# Side-chain swaps in a minibinder against a TRUD domain

The target was the TRUD domain of the probable tRNA pseudouridine synthase D from *Methanopyrus kandleri*.

Target sequence: GVPNYYGLQRFGSRRPVTHVVGKYVVLEDWEKAVKTFLTLEYPRESPEALEARRWLKEHWGEFKEALRRFPKFLDYERHILEHLARHPHDYINAFRRLPMWIRRMFVHAYQSYLFNRILSERIARGLPVHRPVEGDVTQDGLPTVPLPGFRTELSDGPQGEIEREVLEEEGVRLEDFEIKSMPELSAGGDRKPALL

Starting binder sequence: DDRIDRAVERFAKEIEKKLGLESDGVKKIAEQARKFLEEMEENGNFEEADKAFDEVVKSIREVLSENGFNDRQAESVISLLYEALAEFVGF

Co-folded model of the target and the binder:
Amino acid sequence: GVPNYYGLQRFGSRRPVTHVVGKYVVLEDWEKAVKTFLTLEYPRESPEALEARRWLKEHWGEFKEALRRFPKFLDYERHILEHLARHPHDYINAFRRLPMWIRRMFVHAYQSYLFNRILSERIARGLPVHRPVEGDVTQDGLPTVPLPGFRTELSDGPQGEIEREVLEEEGVRLEDFEIKSMPELSAGGDRKPALL
Amino acid sequence: DDRIDRAVERFAKEIEKKLGLESDGVKKIAEQARKFLEEMEENGNFEEADKAFDEVVKSIREVLSENGFNDRQAESVISLLYEALAEFVGF
């Protein structure tokens, strides 16, 4: 068996923007969620996209001009910018311009990122993935790792220490996944085996 | 060569591998996923794409329940769907 990393088929690339946007959604920092989505550069993007994102990062708030600069193929970004051009501080409703499935995908991407962080730490500390240790929450005799959410019960023992340390390092709490300002995005969480 | 065909086929294979489910149920989920991706690419209407996505999730839950799988296993398949979608759209 192999460790059950999310995004194993992503060795080609996983956009770092997805999970960072998800983090700010969970923290209900709508300005940072939108700013990250619009301005975080990804080196394999076209020169036009990169130039537009860099410009907006340096001129945050100039959304009418940003709309003129963002290329037409950045359709999701342009929908957000259209709202901000008219309502420049209304970040939550600007974000709501995105389809719900995309907004939900951002939250799931952050949960998956946390899962991978926790799994990597378990392995780095030499804890087995094929058999449980004291305090593990198990499924079918295997240790599990959380996709953290507001209903998640953290492990005890060494795995529980990892789970708590990762959440603390990230500055998020389980209850943050109950997203009160946009409750349709709330995520209860899950646990999955550490081993495939 | 169709990106949709490849994405749907890969998703279906991951479900089969993860659950050992090779039945008409996986086919049904895959057909709903195909409809969603087609709707997403043909239609600029985000609400219709959202409805099509909800149908994929509903199909996953129904098929898994009918085949004796629990909610945890359904959430696992939904996680595979999100990963497949992230790859498909380039997020």
């Amino acid at each position: 068996g192999v460790p059950n990393y999310y995004g194993l088929q992503r060795f080609g690339s996983r956009r770092p923007v997805t999970h960072v946007v998800g983090k700010y959604v969970v923290l209900e920092d709508w300005e940072k969620a939108v700013k990250t989505f619009l301005t975080l550069e990804y080196p394999r993007e076209s020169p036009e996209a990169l130039e537009a994102r860099r410009w907006l990062k340096e001129h945050w708030g100039e959304f009418k001009e940003a709309l003129r600069r963002f290329p037409k193929f950045l359709d999701y970004e342009r929908h957000i910018l259209e709202h901000l051009a008219r309502h420049p501080h209304d970040y939550i409703n600007a974000f709501r311009r995105l389809p719900m499935w995309i907004r939900r995908m951002f939250v799931h991407a952050y949960q998956s990122y946390l899962f991978n962080r926790i799994l990597s730490e378990r392995i780095a500390r030499g804890l087995p993935v094929h058999r449980p240790v004291e305090g593990d929450v198990t499924q079918d005799g295997l240790p599990t790792v959380p996709l953290p959410g507001f209903r998640t019960e953290l492990s005890d023992g060494p795995q529980g220490e990892i789970e708590r340390e990762v959440l603390e390092e990230e500055g998020v709490r389980l209850e943050d996944f109950e997203i009160k300002s946009m409750p349709e995005l709330s995520a209860g969480g899950d646990r999955k085996p550490a081993l495939l | 060569d169709d990106r949709i065909d490849r994405a749907v086929e890969r998703f279906a294979k991951e479900i089969e591998k993860k659950l050992g489910l090779e039945s008409d149920g996986v086919k049904k989920i895959a057909e709903q996923a195909r409809k969603f991706l087609e709707e997403m690419e043909e239609n600029g209407n985000f609400e219709e794409a959202d409805k099509a996505f909800d149908e994929v999730v509903k199909s996953i839950r129904e098929v898994l329940s009918e085949n004796g799988f629990n909610d945890r296993q359904a959430e696992s398949v939904i996680s595979l769907l999100y990963e497949a979608l992230a790859e498909f759209v380039g997020f």

All structures and binding effects described here came from computation, and none was measured.

## The C-terminal end and helix 3

Carrying D50→N + F91→L, the binder was predicted to bind far worse than the starting design. Binder D50, in helix 3, had hydrogen-bonded to the backbone of target M100 and W101, while the binder's terminal F91 had nestled among target T18, Y76, I102, M105 and F106. The variant could not be placed reliably on the target. Asparagine lacks the charge that suits aspartate to backbone NH groups, and leucine fills less space than phenylalanine, so either swap could have been responsible.

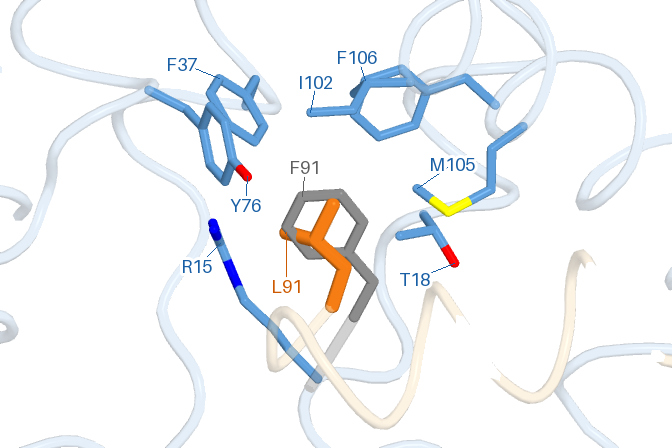
Binder swap F91→L, with the old side chain in gray, the new one in orange and target residues including T18, Y76, I102, M105 and F106 in blue. Only one of the repeated predictions is pictured each time, with dashes for its possible hydrogen bonds; the text goes by what most predictions agree on, which may be fewer bonds.

Our model suggested that E87→D enhanced recognition of the target relative to the starting design. Binder E87, in helix 4, had only grazed target Q9, whereas D87 lay against target R10 and formed a salt bridge with it. The shorter side chain probably held the same negative charge in a better place for this arginine-rich stretch of the target. This variant became the parent, the best design so far and the basis for further swaps.

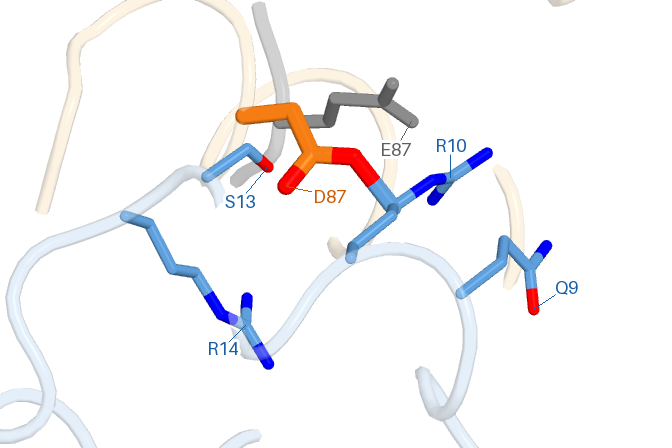
Binder swap E87→D, shown with target Q9, R10, S13 and R14.

Predicted binding strength for the R10→W + F46→L + E83→R variant was far lower than for the parent. In the parent, binder R10 had sat near the like-charged target R10, binder F46 had rested against target Y76, H79 and P99, and binder E83 had brushed target Y6, G7 and R10. No dependable binding arrangement emerged for the variant, which was dropped. Losing the ring at 46 or placing a positive charge at 83 near a target arginine may have hurt, but the swaps were not separated.

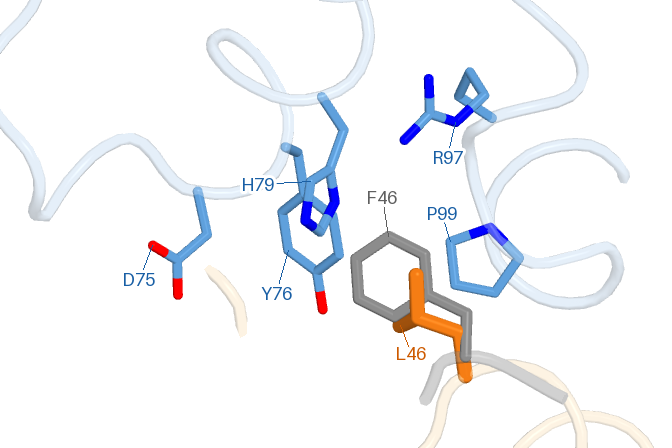
Binder swap F46→L, shown with target D75, Y76, H79, R97 and P99.

With K18→R + A49→Q + A86→G, the binder was expected to bind far better than the parent. Binder K18 had made no lasting contact, while R18 just reached target N4 and L196. Binder Q49 hydrogen-bonded to target W101, which alanine had only skimmed. Binder G86 gave up alanine's contact with target R14 and lightly touched target M105. The new bond, presumably to the indole NH, offered a plausible explanation, although no single swap could be credited. All three were carried forward.

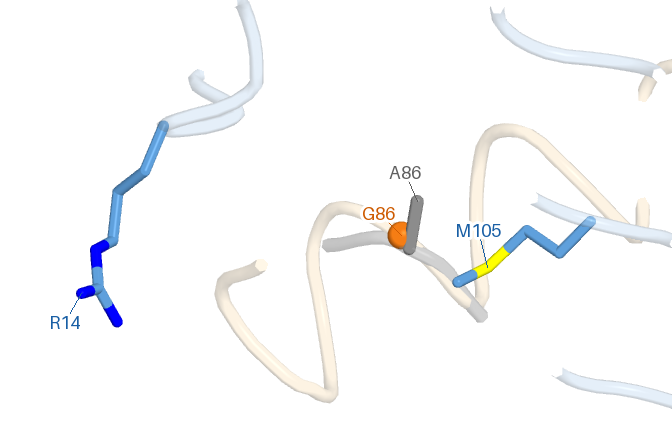
Binder swap A86→G, shown with target R14 and M105.

## The surface around target P99 and W101

Our model indicated that F46→K greatly hindered recognition of the target. The binder's phenylalanine had lain against target Y76, H79, R97 and P99. Lysine ran along target R97, L98 and P99 instead, leaving Y76 and H79 and bringing its charge close to target R103. Lost aromatic packing and charge repulsion probably outweighed the contacts gained between binder R18 and target L196 and between binder V89 and target W101. The parent was kept.

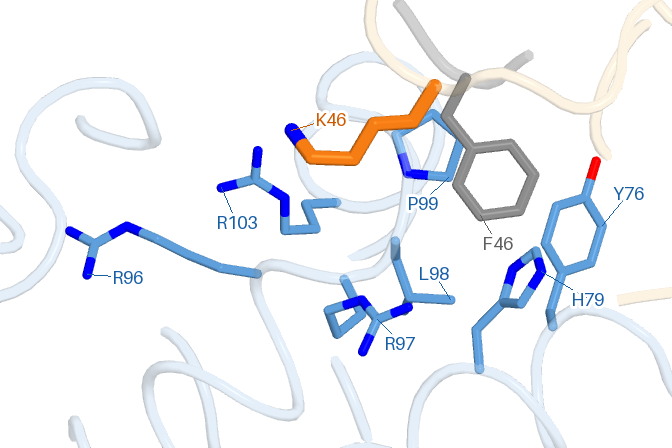
Binder swap F46→K, with target residues including Y76, H79, R97, P99 and R103.

Computed binding strength for the Q49→D variant was lower than for the parent. Binder Q49 had hydrogen-bonded to target W101, but D49 made only glancing contact with it. Aspartate can also accept hydrogen bonds, so the likely problem was its shorter reach. This supported a contribution from Q49 to the earlier gain, and glutamine stayed.

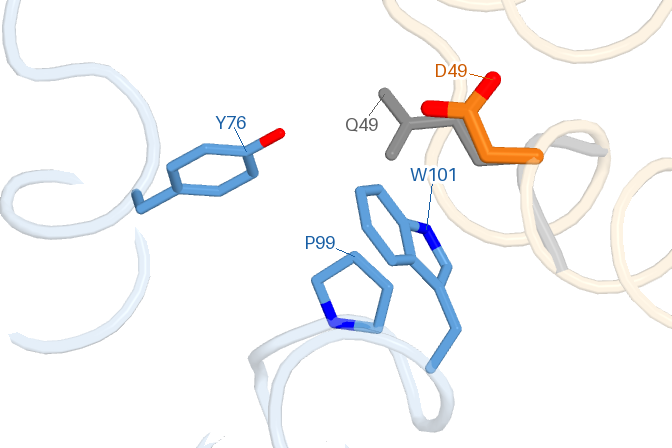
Binder swap Q49→D, shown with target Y76, P99 and W101.

Carrying E14→M + F53→H + E75→D, the binder was predicted to bind worse than the parent. Binder position 14 had no stable contact in either form, and H53 lay against target W101 as F53 had. Binder D75 formed a salt bridge with target R151, replacing a faint contact between E75 and target D190.

The binder also shifted. Its R18 and S76 gained polar contacts with target D190, but its R72 approached the like-charged target R151, and its L85 and F91 lost contact with target W101 and M105, respectively. The new polar contacts may not have made up for poorer hydrophobic packing. No swap could be singled out, and none was kept.

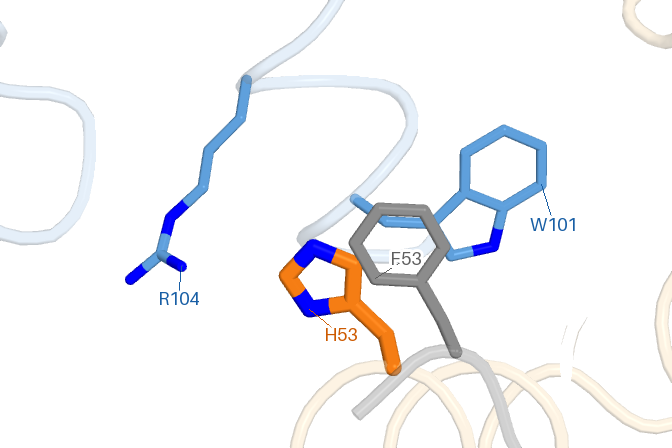
Binder swap F53→H, shown with target W101 and R104.

## Aromatic contacts and the helix 1 edge

Our model suggested that Y82→F had little effect on recognition of the target. Both binder rings lay against target R104, M105 and H108, so the hydroxyl appeared dispensable in this parent. The binder moved, with its R18 engaging target D190 and the R191 backbone, its S76 bonding to target D190, and its D87 losing a hydrogen bond to target S13. Tyrosine was retained.

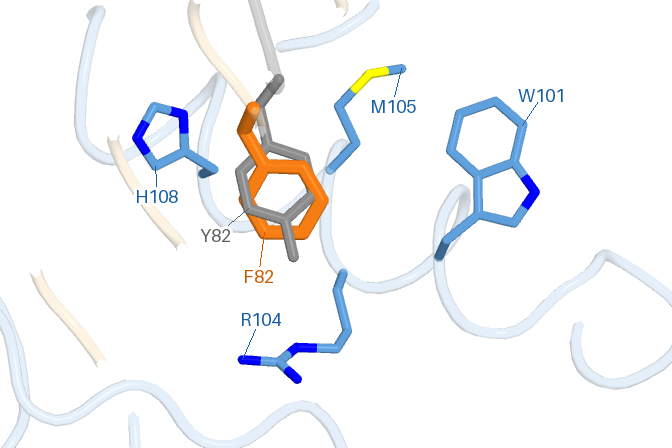
Binder swap Y82→F, shown with target W101, R104, M105 and H108.

Modelled binding strength for the R18→T variant was about level with the parent's. Binder R18 had only brushed target N4 and L196, and threonine made no persistent contact. Elsewhere, binder V89 gained contact with target W101 and M105, while binder D87 lost its bond to target S13. Arginine at 18 thus seemed to contribute little at this stage, though it remained in the parent.

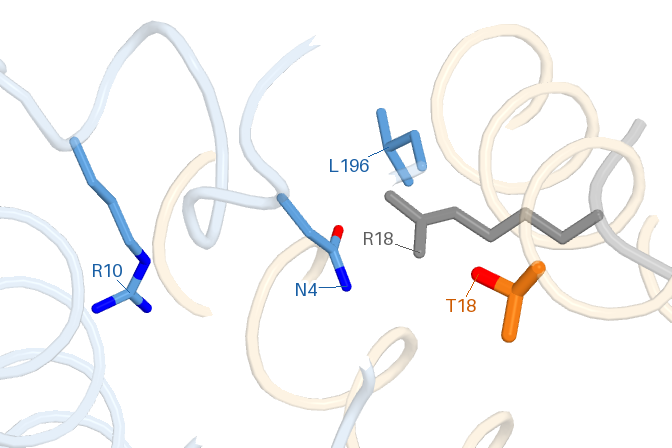
Binder swap R18→T, shown with target N4, R10 and L196.

With F46→I, the binder was expected to bind far worse than the parent. Isoleucine still met target H79 and P99 but no longer reached target Y76 and R97. Because an uncharged, hydrophobic replacement also fared badly, this patch probably needed the breadth of a flat aromatic ring. That reading also fitted the lysine variant and the variant containing leucine at 46. Binder F46 was kept.

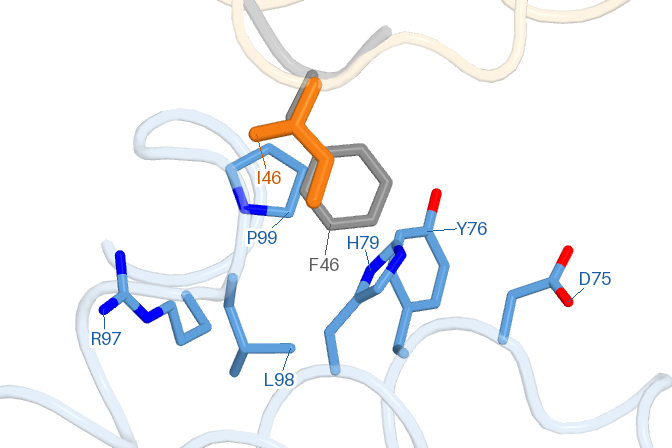
Binder swap F46→I, with target residues including Y76, H79, R97 and P99.

## The face of helix 4

Our model suggested that S59→N + E83→Q improved recognition of the target. Binder position 59 had no stable target contact before or after. Binder E83 had lain against target Y6 and hydrogen-bonded to target S112, whereas the neutral Q83 settled against target G7. Binder R18 gained a hydrogen bond to the backbone of target Y5 and closer contact with target L196, while binder D87 lost its bond to target S13.

Its place at the interface made position 83 the likelier source of the gain, but it was not tested alone, and the exchange of contacts gave no clear explanation. Both swaps entered the parent.

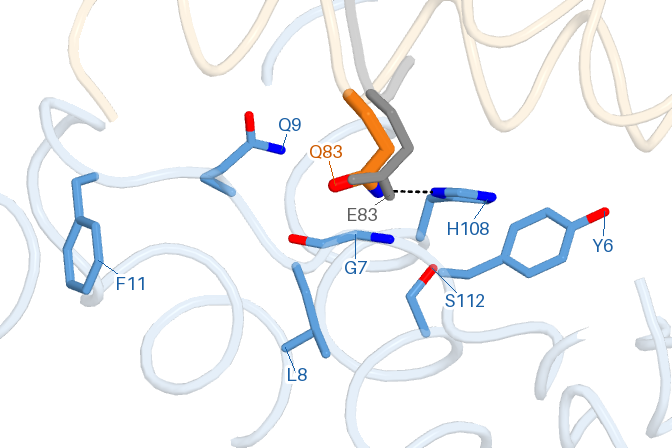
Binder swap E83→Q, with target residues including Y6, G7, Q9, H108 and S112.

Predicted binding strength for the A7→L + Y82→F + V89→L variant was lower than for the new parent. Binder position 7 made no lasting contact in either form, and F82 kept the tyrosine's contacts with target R104, M105 and H108. Binder L89 pressed against target W101 and I102, where valine had only grazed target R14 and W101. However, binder S76 lost its hydrogen bond to target K192, and binder F91 lost contact with target Y76. The larger leucine may have disturbed the nearby F91, though the other swaps could not be excluded. The variant was set aside.

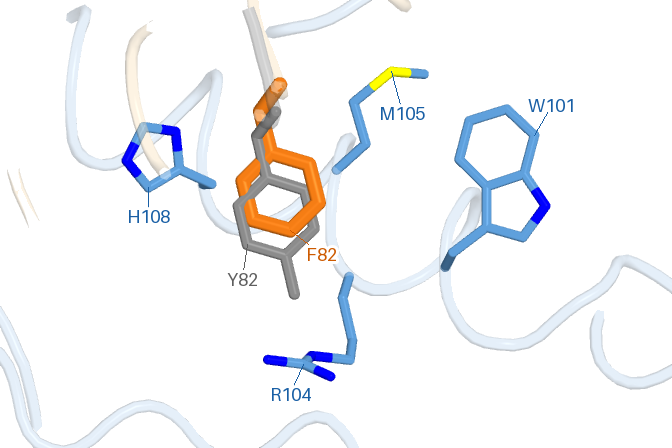
Binder swap Y82→F beside target W101, R104, M105 and H108.

Carrying R10→Q + K17→I + Y82→F, the binder was computed to bind worse than the parent. Neither residue at binder position 10 held a stable contact, I17 met target L196 as K17 had, and the ring at 82 kept its partners. Binder D87 gained a salt bridge with target R10 and binder V89 reached target M105, while binder R72 lost its packing against target Q139. These contacts did not readily explain the decline, and the parent stood.

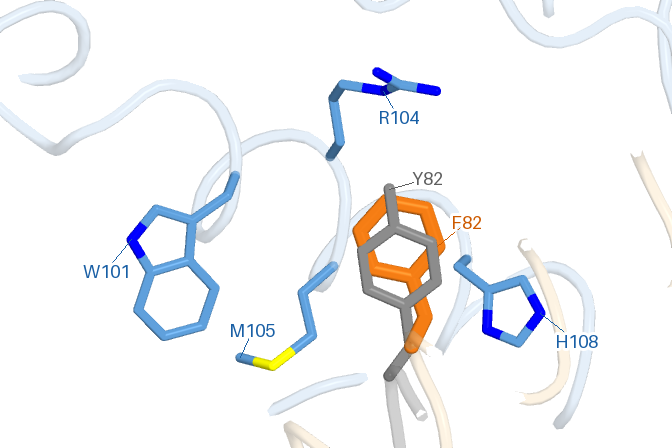
Binder swap Y82→F, with target W101, R104, M105 and H108 drawn alongside.

Our model indicated that S76→M + S79→Y + F91→M left recognition of the target about the same. Binder M76 gave up the serine's hydrogen bond to target K192. Binder S79 had touched target Y6 and H108 and hydrogen-bonded to the latter. Y79 kept those neighbours, extended to target S112 and L147, and bonded to the backbone of target H108 and S112. Binder M91 preserved the phenylalanine's contacts with target F37, Y76, I102, M105 and F106, along with the bond from its own backbone to target T18.

Elsewhere, binder L80 and Y82 gained contact with target Y6 and W101, respectively, and binder Q83 left target G7. Methionine appeared able to fill the pocket around 91, but gains and losses among the swaps may have cancelled. None was adopted.

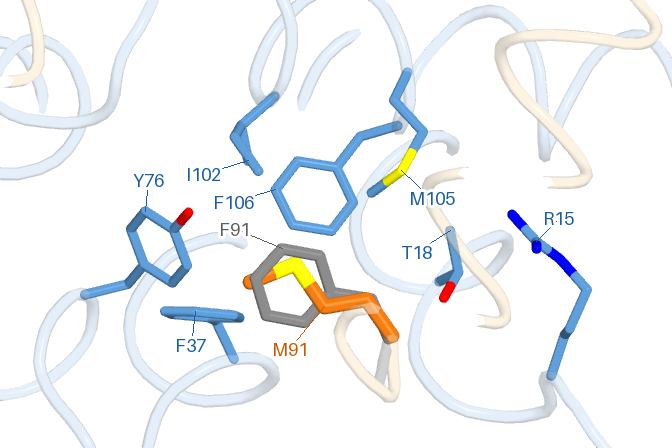
Binder swap F91→M, with target residues including T18, F37, Y76, I102, M105 and F106.

Modelled binding strength for the Y82→F + V89→L variant was lower than for the parent. Binder F82 again met target R104, M105 and H108, and L89 made fuller contact with target W101 than valine had, so the contacts showed no obvious cause. The earlier neutral result for Y82→F alone pointed toward leucine. However, that test had used an older parent, and every variant of the present parent containing F82 fared worse, so either swap could have mattered. Neither was kept.

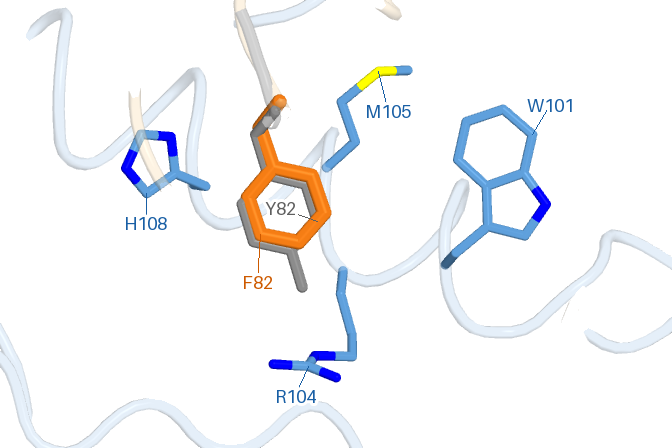
Binder swap Y82→F near target W101, R104, M105 and H108.

## The interface as a whole

The best design overall carried K18→R + A49→Q + S59→N + E83→Q + A86→G + E87→D. It was predicted to bind far better than the starting design, and its interface was modelled with confidence.

Final binder sequence: DDRIDRAVERFAKEIEKRLGLESDGVKKIAEQARKFLEEMEENGNFEEQDKAFDEVVKNIREVLSENGFNDRQAESVISLLYQALGDFVGF

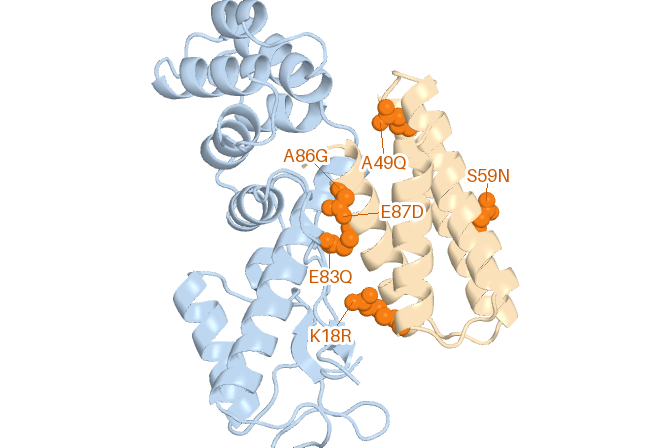
The whole final complex, with the target in pale blue, the binder in pale orange and the side chains that differ from the start as orange spheres.

The predictions favored a binder that surrounded target W101, using hydrophobic side chains at binder F36, M40, F53 and L85, a glutamine at 49 long enough to hydrogen-bond to the tryptophan, and an aspartate at 50 to engage the target backbone there. The clearest single preference was for an aromatic ring at binder 46, against target Y76, H79 and P99. Binder 91 filled the pocket lined by target F37, Y76, I102, M105 and F106 with a large hydrophobic side chain, phenylalanine or possibly methionine.

Along binder helix 4, the favored design placed a tyrosine at 82 against target R104, M105 and H108, a neutral glutamine at 83 by target G7, glycine at 86, and a short acid at 87, which in the final model bonded to target Q9. Binder R18, R72, S76 and S79 added hydrogen bonds to target N4, Q139, K192 and H108, respectively, although R18 had seemed replaceable in an earlier parent.

The predictions argued most directly against lysine or isoleucine at binder 46 and aspartate at 49. With less certainty, because they came in combinations, they also disfavored asparagine at 50, histidine at 53, arginine at 83, leucine at 46 or 91, and leucine at 89 paired with phenylalanine at 82.